The target is a bacterial arginine repressor, with this sequence: MSERDRLSVLADLIRKERISNQMELKEHLLAHGYETTQSSISRDLKKLGVVKVDGAYKTPSIAPGESSKVDRLDAVTAGDNMIVLRTGPGNANRAAVIIDRANLSGLLGTIAGDDTIFCAVANRQEQAKVLKKIFTLFE

The starting binder is a 68-residue minibinder, with this sequence: STPEERLEGLLQIARIEGAIEYGERQIAYQERRKPYAADPERIDRIIARMRRWVRAVKRLRDAIRARQ

The site centers on the target's strands, which present the nonpolar side chains of Met82, Ile111 and Phe118 alongside Gly109 and Thr110. Around them, the target offers polar residues such as Asn81 and the helical Asn93 and Asp100. The binder lays two helices across this surface, with Ala19, Tyr22 and Gln26 among the contacts from the first, and Arg49, Met50 and Trp53 among those from the second. All structures here are computed, and the changes in binding are predictions drawn from them that no experiment has checked. Each round makes one swap in the parent sequence, meaning the best design up to that point.

The first round tries Arg15Asn in the binder's first helix, where the arginine rests against Gly79 in a target loop. Predicted binding is essentially unchanged, and the parent sequence stays as it is. The shorter asparagine finds no steady partner, and the binder shifts its position on the target. The contact with the loop seems to contribute little.

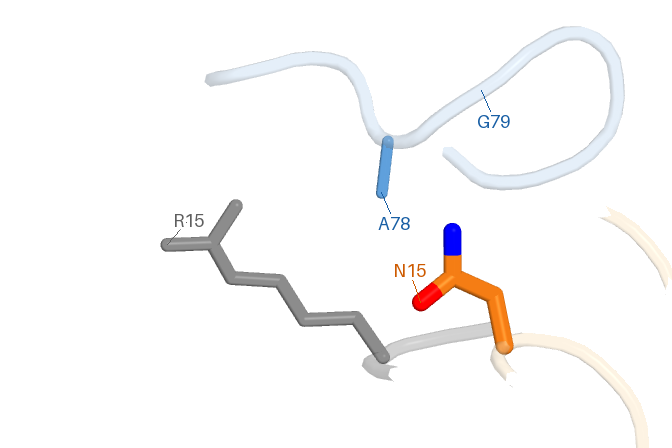
Arg15Asn near target Ala78 and Gly79, with the old side chain in gray, the new one in orange and target residues in blue, as in all the close-ups. Each close-up shows one of several predicted models, with close polar atoms joined by dashes; a bond that most other predictions lack is treated as absent in the text.

Tyr22Val changes a first-helix residue whose ring lies against target Ile111 and Phe118. The swap is predicted to impair binding, so tyrosine stays. The variant cannot be placed on the target with confidence, which leaves its contacts unknown. Valine is short, branched close to the backbone and a modest helix former, and it probably cannot cover the nonpolar surface that the ring reaches.

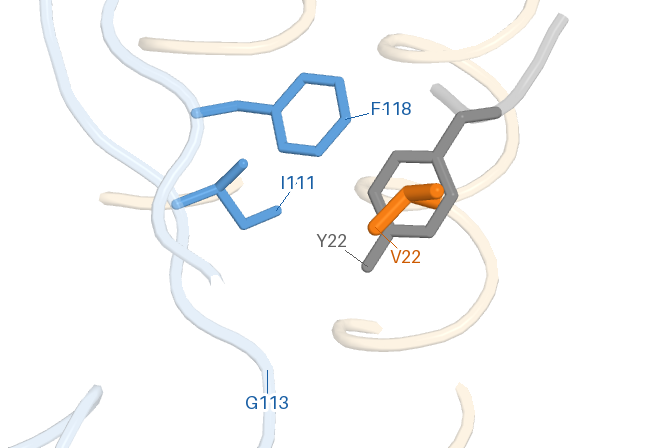
Tyr22Val beside target Ile111, Gly113 and Phe118.

One helical turn away, Ala19Phe puts an aromatic side chain in place of a methyl group that touches target Met82. The predicted effect is strongly positive, and the swap joins the parent sequence. Phe19 reaches both Met82 and Phe118 of the target, although binder Val57 loses its own contact with that methionine. The ring likely fills space that alanine leaves open, burying more hydrophobic surface.

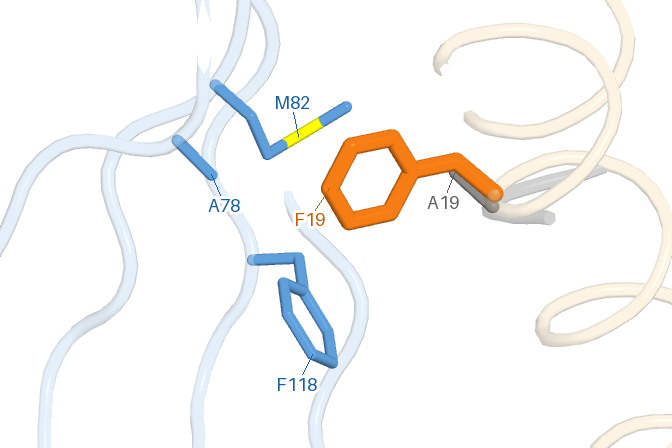
Ala19Phe with target Ala78, Met82 and Phe118.

On the second helix, Met50Ala shortens a side chain that leans on target Ile111. Predicted binding is improved, and Ala50 is carried forward with Phe19. Alanine still touches the same isoleucine, so the contacts alone do not explain the gain. Possibly the long, flexible methionine is awkward to accommodate where a shorter side chain already reaches the target.

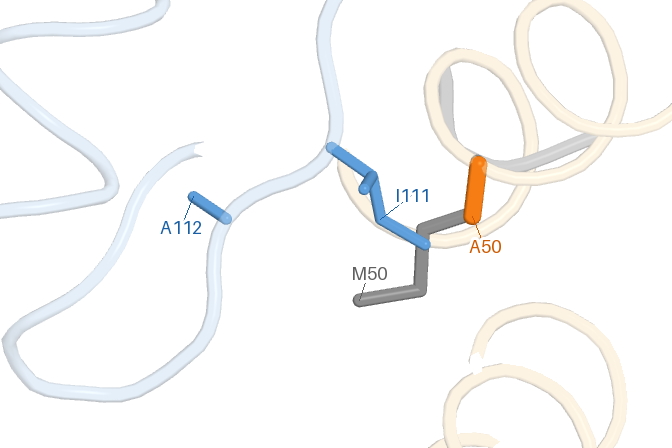
Met50Ala next to target Ile111 and Ala112.

Ala50Asp then places a negative charge at the same position, where the alanine meets target Ile111. This swap is predicted to improve binding, and Asp50 replaces Ala50 in the parent sequence. The aspartate keeps the isoleucine contact, while neighboring binder Arg49 loses its salt bridge to target Asp100. No new partner accounts for the result, though a change in local electrostatics may contribute.

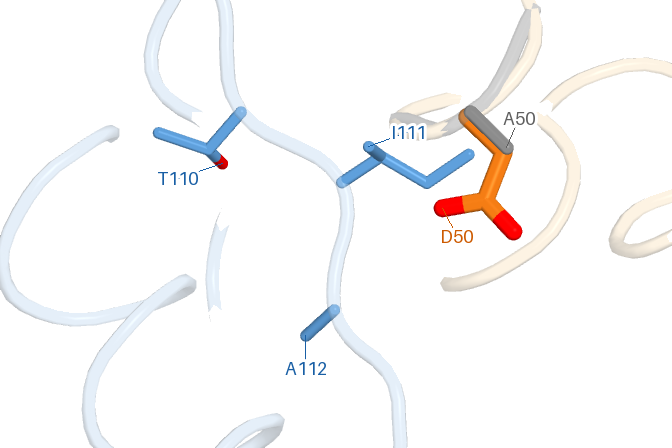
Ala50Asp near target Thr110, Ile111 and Ala112, with the old binder laid onto the new pose.

Trp53Ser exchanges a large second-helix residue for a small polar one. The tryptophan lies across target Met82, Gly109, Thr110, Ile111 and Phe118, and forms a hydrogen bond to the backbone of that phenylalanine. The predicted effect is negative, and tryptophan is retained. Serine touches target Gly109 and hydrogen bonds to the backbone of target Thr110. Elsewhere, binder Gln12 and Ile16 engage target Asn81, and binder Phe19 gains a contact with target Thr110 as binder Arg49 stops resting on it. These adjustments apparently cannot replace the broad surface of the indole ring.

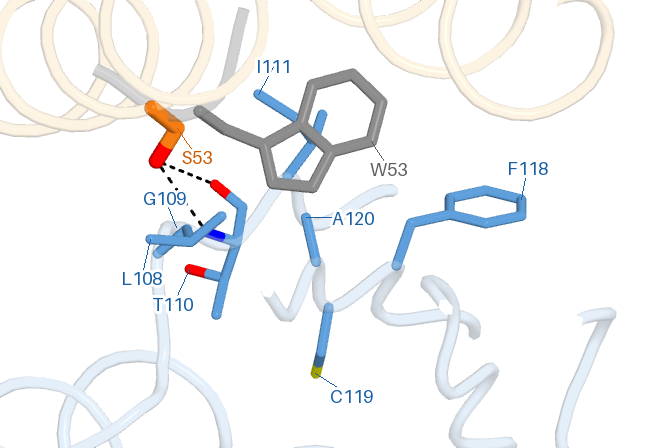
Trp53Ser over the target strands, including Gly109, Thr110, Ile111 and Phe118.

Arg49Glu reverses the charge of a second-helix residue that hydrogen bonds to target Asn93 and lies against target Thr110. Predicted binding is sharply reduced, and the swap is dropped. Glutamate makes neither contact and brings its carboxylate close to target Asp100. Repulsion between the two acids probably compounds the lost interactions, which suggests that charge matters here even though the parent sequence has no salt bridge at this position.

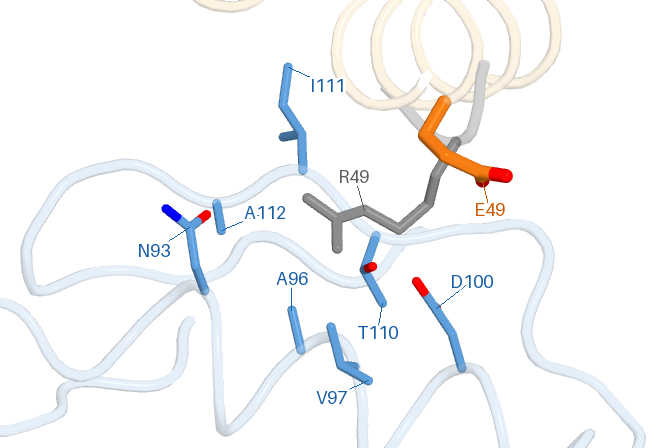
Arg49Glu among target residues including Asn93, Asp100 and Thr110.

Tyr29Phe removes a hydroxyl group farther along the first helix. The tyrosine sits against Ala31 and His32 of a target helix and hydrogen bonds to the histidine. The predicted effect is about neutral, and the parent sequence keeps tyrosine. Phenylalanine holds no steady contact, so these interactions seem to be worth little, perhaps because water can satisfy the histidine about as well as the hydroxyl does.

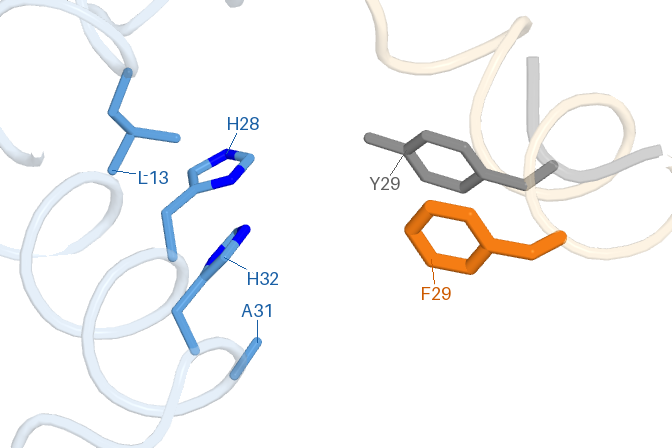
Tyr29Phe near target His28, Ala31 and His32.

In the loop between the binder's helices, Ala37Gln lengthens a residue that only grazes target Glu17. Predicted binding stays about level, and alanine remains. Glutamine could in principle donate a hydrogen bond to that acid, but it settles on no target residue and probably stays in solvent.

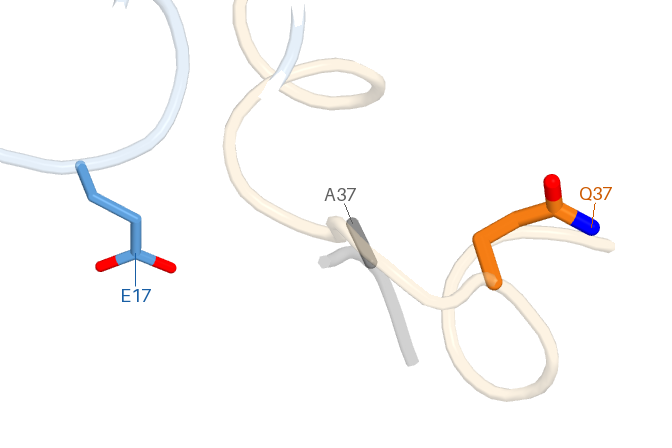
Ala37Gln near target Glu17.

The next round, Glu31Lys, reverses a charge at a first-helix position with no steady target contact. It is predicted to leave binding much as it is and is not adopted. Lysine finds no partner either, as would be expected of a position that lies away from the interface.

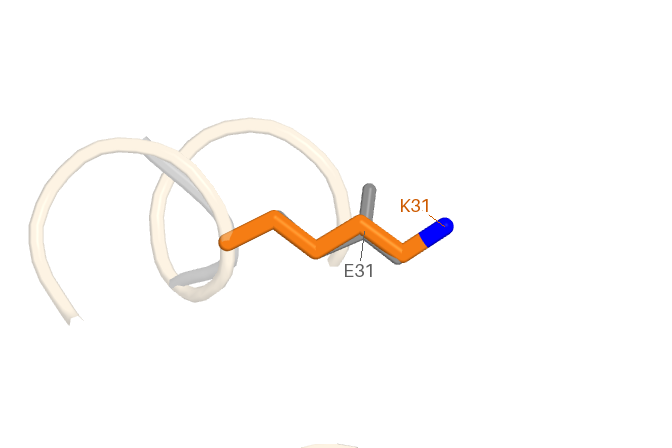
Glu31Lys, with the old binder laid onto the new pose and no target residue close enough to draw.

Trp53His tries a smaller, more polar ring in place of the indole that spans the target's strands and bonds to the backbone of target Phe118. The swap is predicted to impair binding severely, so Trp53 stays. Like serine, histidine touches target Gly109 and hydrogen bonds to the backbone of target Thr110. Binder Gln12 and Ile16 pick up target Asn81 and binder Arg15 reaches target Ala78, while binder Arg49 no longer lies against target Thr110. Both replacements give up target Met82, Ile111 and Phe118, implying that tryptophan's size and shape count for more than simply having a ring or a hydrogen bond.

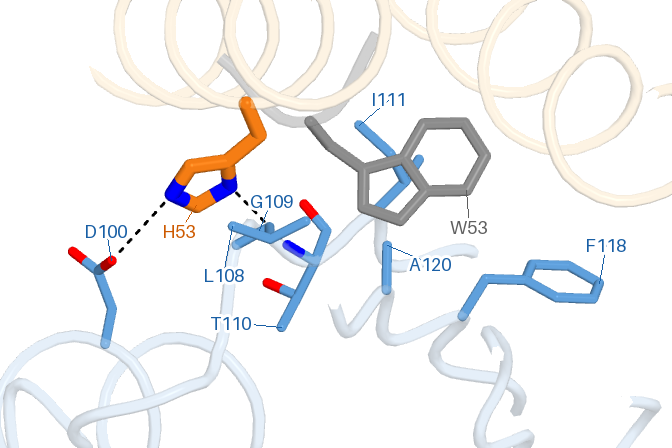
Trp53His with target residues including Gly109, Thr110, Ile111 and Phe118.

Tyr36Phe takes the hydroxyl from a residue at the end of the first helix that rests on target His28. Predicted binding is effectively unchanged, and the swap is not carried forward. The phenylalanine has no lasting contact with the target, which suggests that this outlying pairing of rings is dispensable.

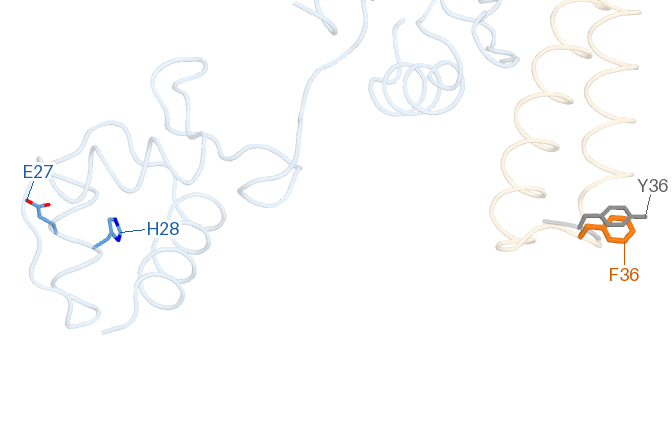
Tyr36Phe beside target Glu27 and His28.

Near the end of the second helix, Ile64Val trims one carbon from a side chain that just brushes target Asn81. The predicted effect is negligible, and isoleucine is kept. Valine makes no steady contact, while binder Gln12 gains a hydrogen bond to that asparagine. So marginal a contact probably leaves little to lose.

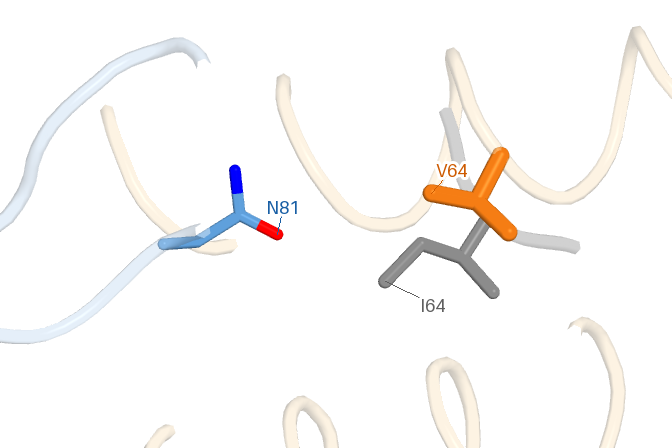
Ile64Val near target Asn81.

Gly23Met adds a long side chain in the first helix, where the glycine makes only faint contact with target Ile111. Predicted binding is greatly reduced, and glycine remains in the parent sequence. No reliable arrangement of the complex emerges, so the reason has to be inferred from the parent structure. The helix may pass so close to the target here that methionine would collide with it and displace the neighboring contacts.

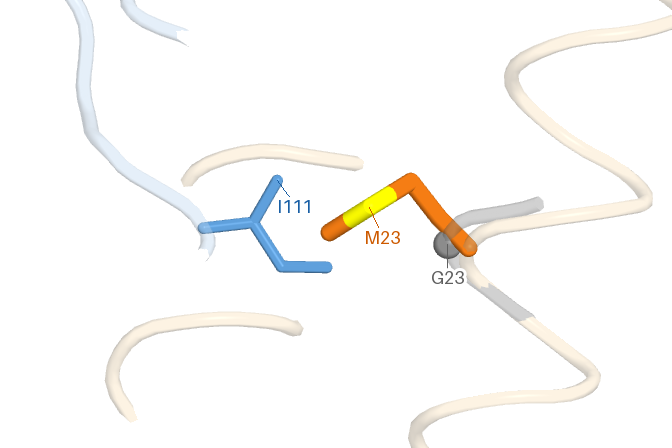
Gly23Met at target Ile111, with the variant laid onto the earlier design's pose.

Phe19Leu substitutes a branched aliphatic side chain for the ring, which in the current parent sequence touches target Ala78, Met82 and Phe118. The predicted effect is strongly negative, and Phe19 is retained. Leucine still meets the methionine and phenylalanine but misses target Ala78. Since both alanine and leucine fall well short at binder position 19, nonpolar character alone seems insufficient, and the reach and flat face of the ring are the likely advantage.

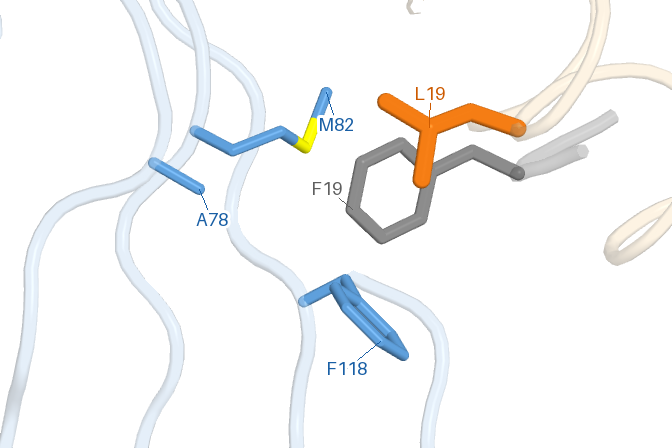
Phe19Leu with target Ala78, Met82 and Phe118.

Ala56Glu introduces an acid where the second helix meets target Leu108. Predicted binding holds roughly steady, and the parent sequence keeps alanine. Glutamate preserves the leucine contact, and binder Arg15 gains one with target Ala78. The glutamate's methylene groups can plausibly stand in for the methyl group while its charge points toward water.

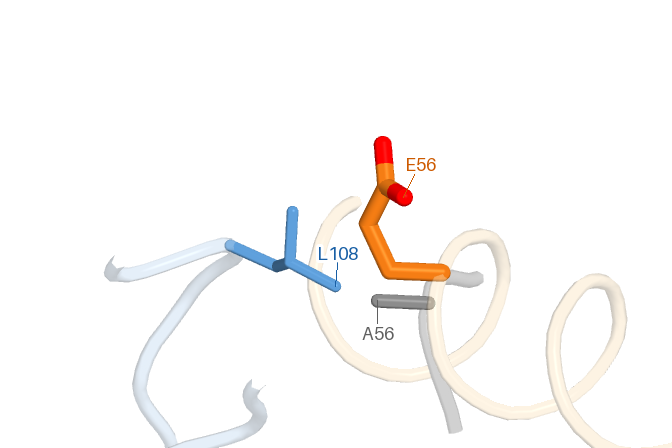
Ala56Glu against target Leu108.

Gln12Glu turns an amide into an acid early in the first helix, at a position that skims target Asp80 and Asn81. No appreciable change in binding is predicted, and glutamine stays. Glutamate keeps only a glancing contact with target Asp80. The like charges are presumably too loosely associated, or too well hydrated, to impose much of a penalty.

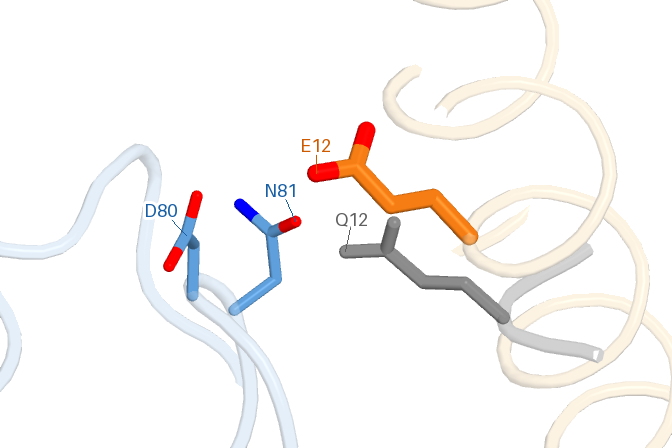
Gln12Glu near target Asp80 and Asn81.

Tyr29Ser removes the ring of the tyrosine that touches target Ala31 and His32 and hydrogen bonds to the latter. The predicted effect is close to neutral, and the swap is set aside. Serine has no steady target partner. Together with the phenylalanine variant, this suggests that neither the ring nor its hydrogen bond adds much, however well placed they look.

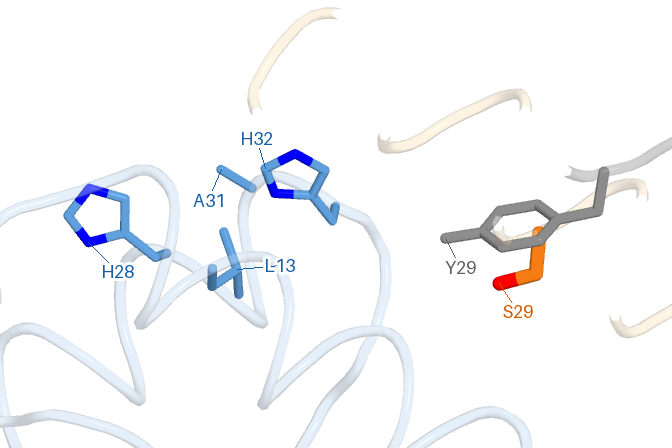
Tyr29Ser near target His28, Ala31 and His32.

Asp50Asn removes the charge from the second-helix residue lying against target Ile111 while nearly preserving its shape. Predicted binding is reduced, so aspartate stays. Asparagine keeps the isoleucine contact, binder Arg49 regains its salt bridge to target Asp100, and binder Gln12 hydrogen bonds to target Asn81. These added contacts do not explain the decline. The advantage of aspartate over both alanine and asparagine points to the negative charge itself, although the mechanism remains unclear.

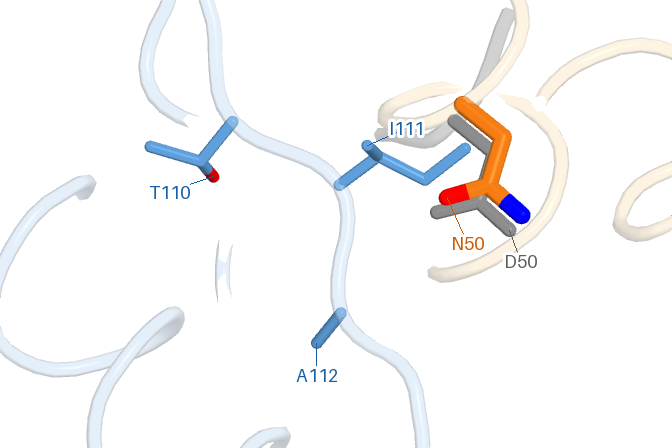
Asp50Asn beside target Thr110, Ile111 and Ala112.

The best design in the series carries Ala19Phe and Met50Asp, the latter reached by way of alanine. Its predicted binding is greatly improved over the start, and its interface is modeled with confidence. Its sequence is: STPEERLEGLLQIARIEGFIEYGERQIAYQERRKPYAADPERIDRIIARDRRWVRAVKRLRDAIRARQ

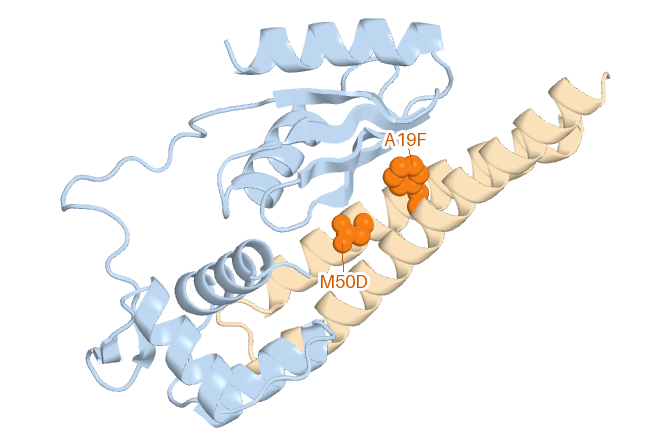
The whole final complex, with the target in pale blue, the binder in pale orange and the side chains that differ from the start as orange spheres.

Against this target, the predictions favor a binder that covers the nonpolar face of the strands with aromatic side chains. Binder Phe19 sits on target Ala78, Met82 and Phe118, and binder Tyr22 on target Ile111 and Phe118. Binder Trp53 spans the same patch and adds a hydrogen bond to the target backbone. Every smaller residue tried at these three positions lowers predicted binding. Close by, binder position 23 favors glycine over methionine, so added bulk there is best avoided.

Charge appears to matter at two adjacent positions on the binder's second helix. Position 49 favors arginine, which hydrogen bonds to target Asn93, and disfavors an acid that would face target Asp100. Position 50 favors a short side chain against target Ile111, with aspartate the best of those tried. Binder positions 12, 15, 29, 31, 36, 37, 56 and 64 each tolerate the single swaps made there, even when a visible contact disappears. The predictions thus allow latitude around the rim, provided that the aromatic core, the close approach at Gly23 and the Arg49 and Asp50 pair are preserved.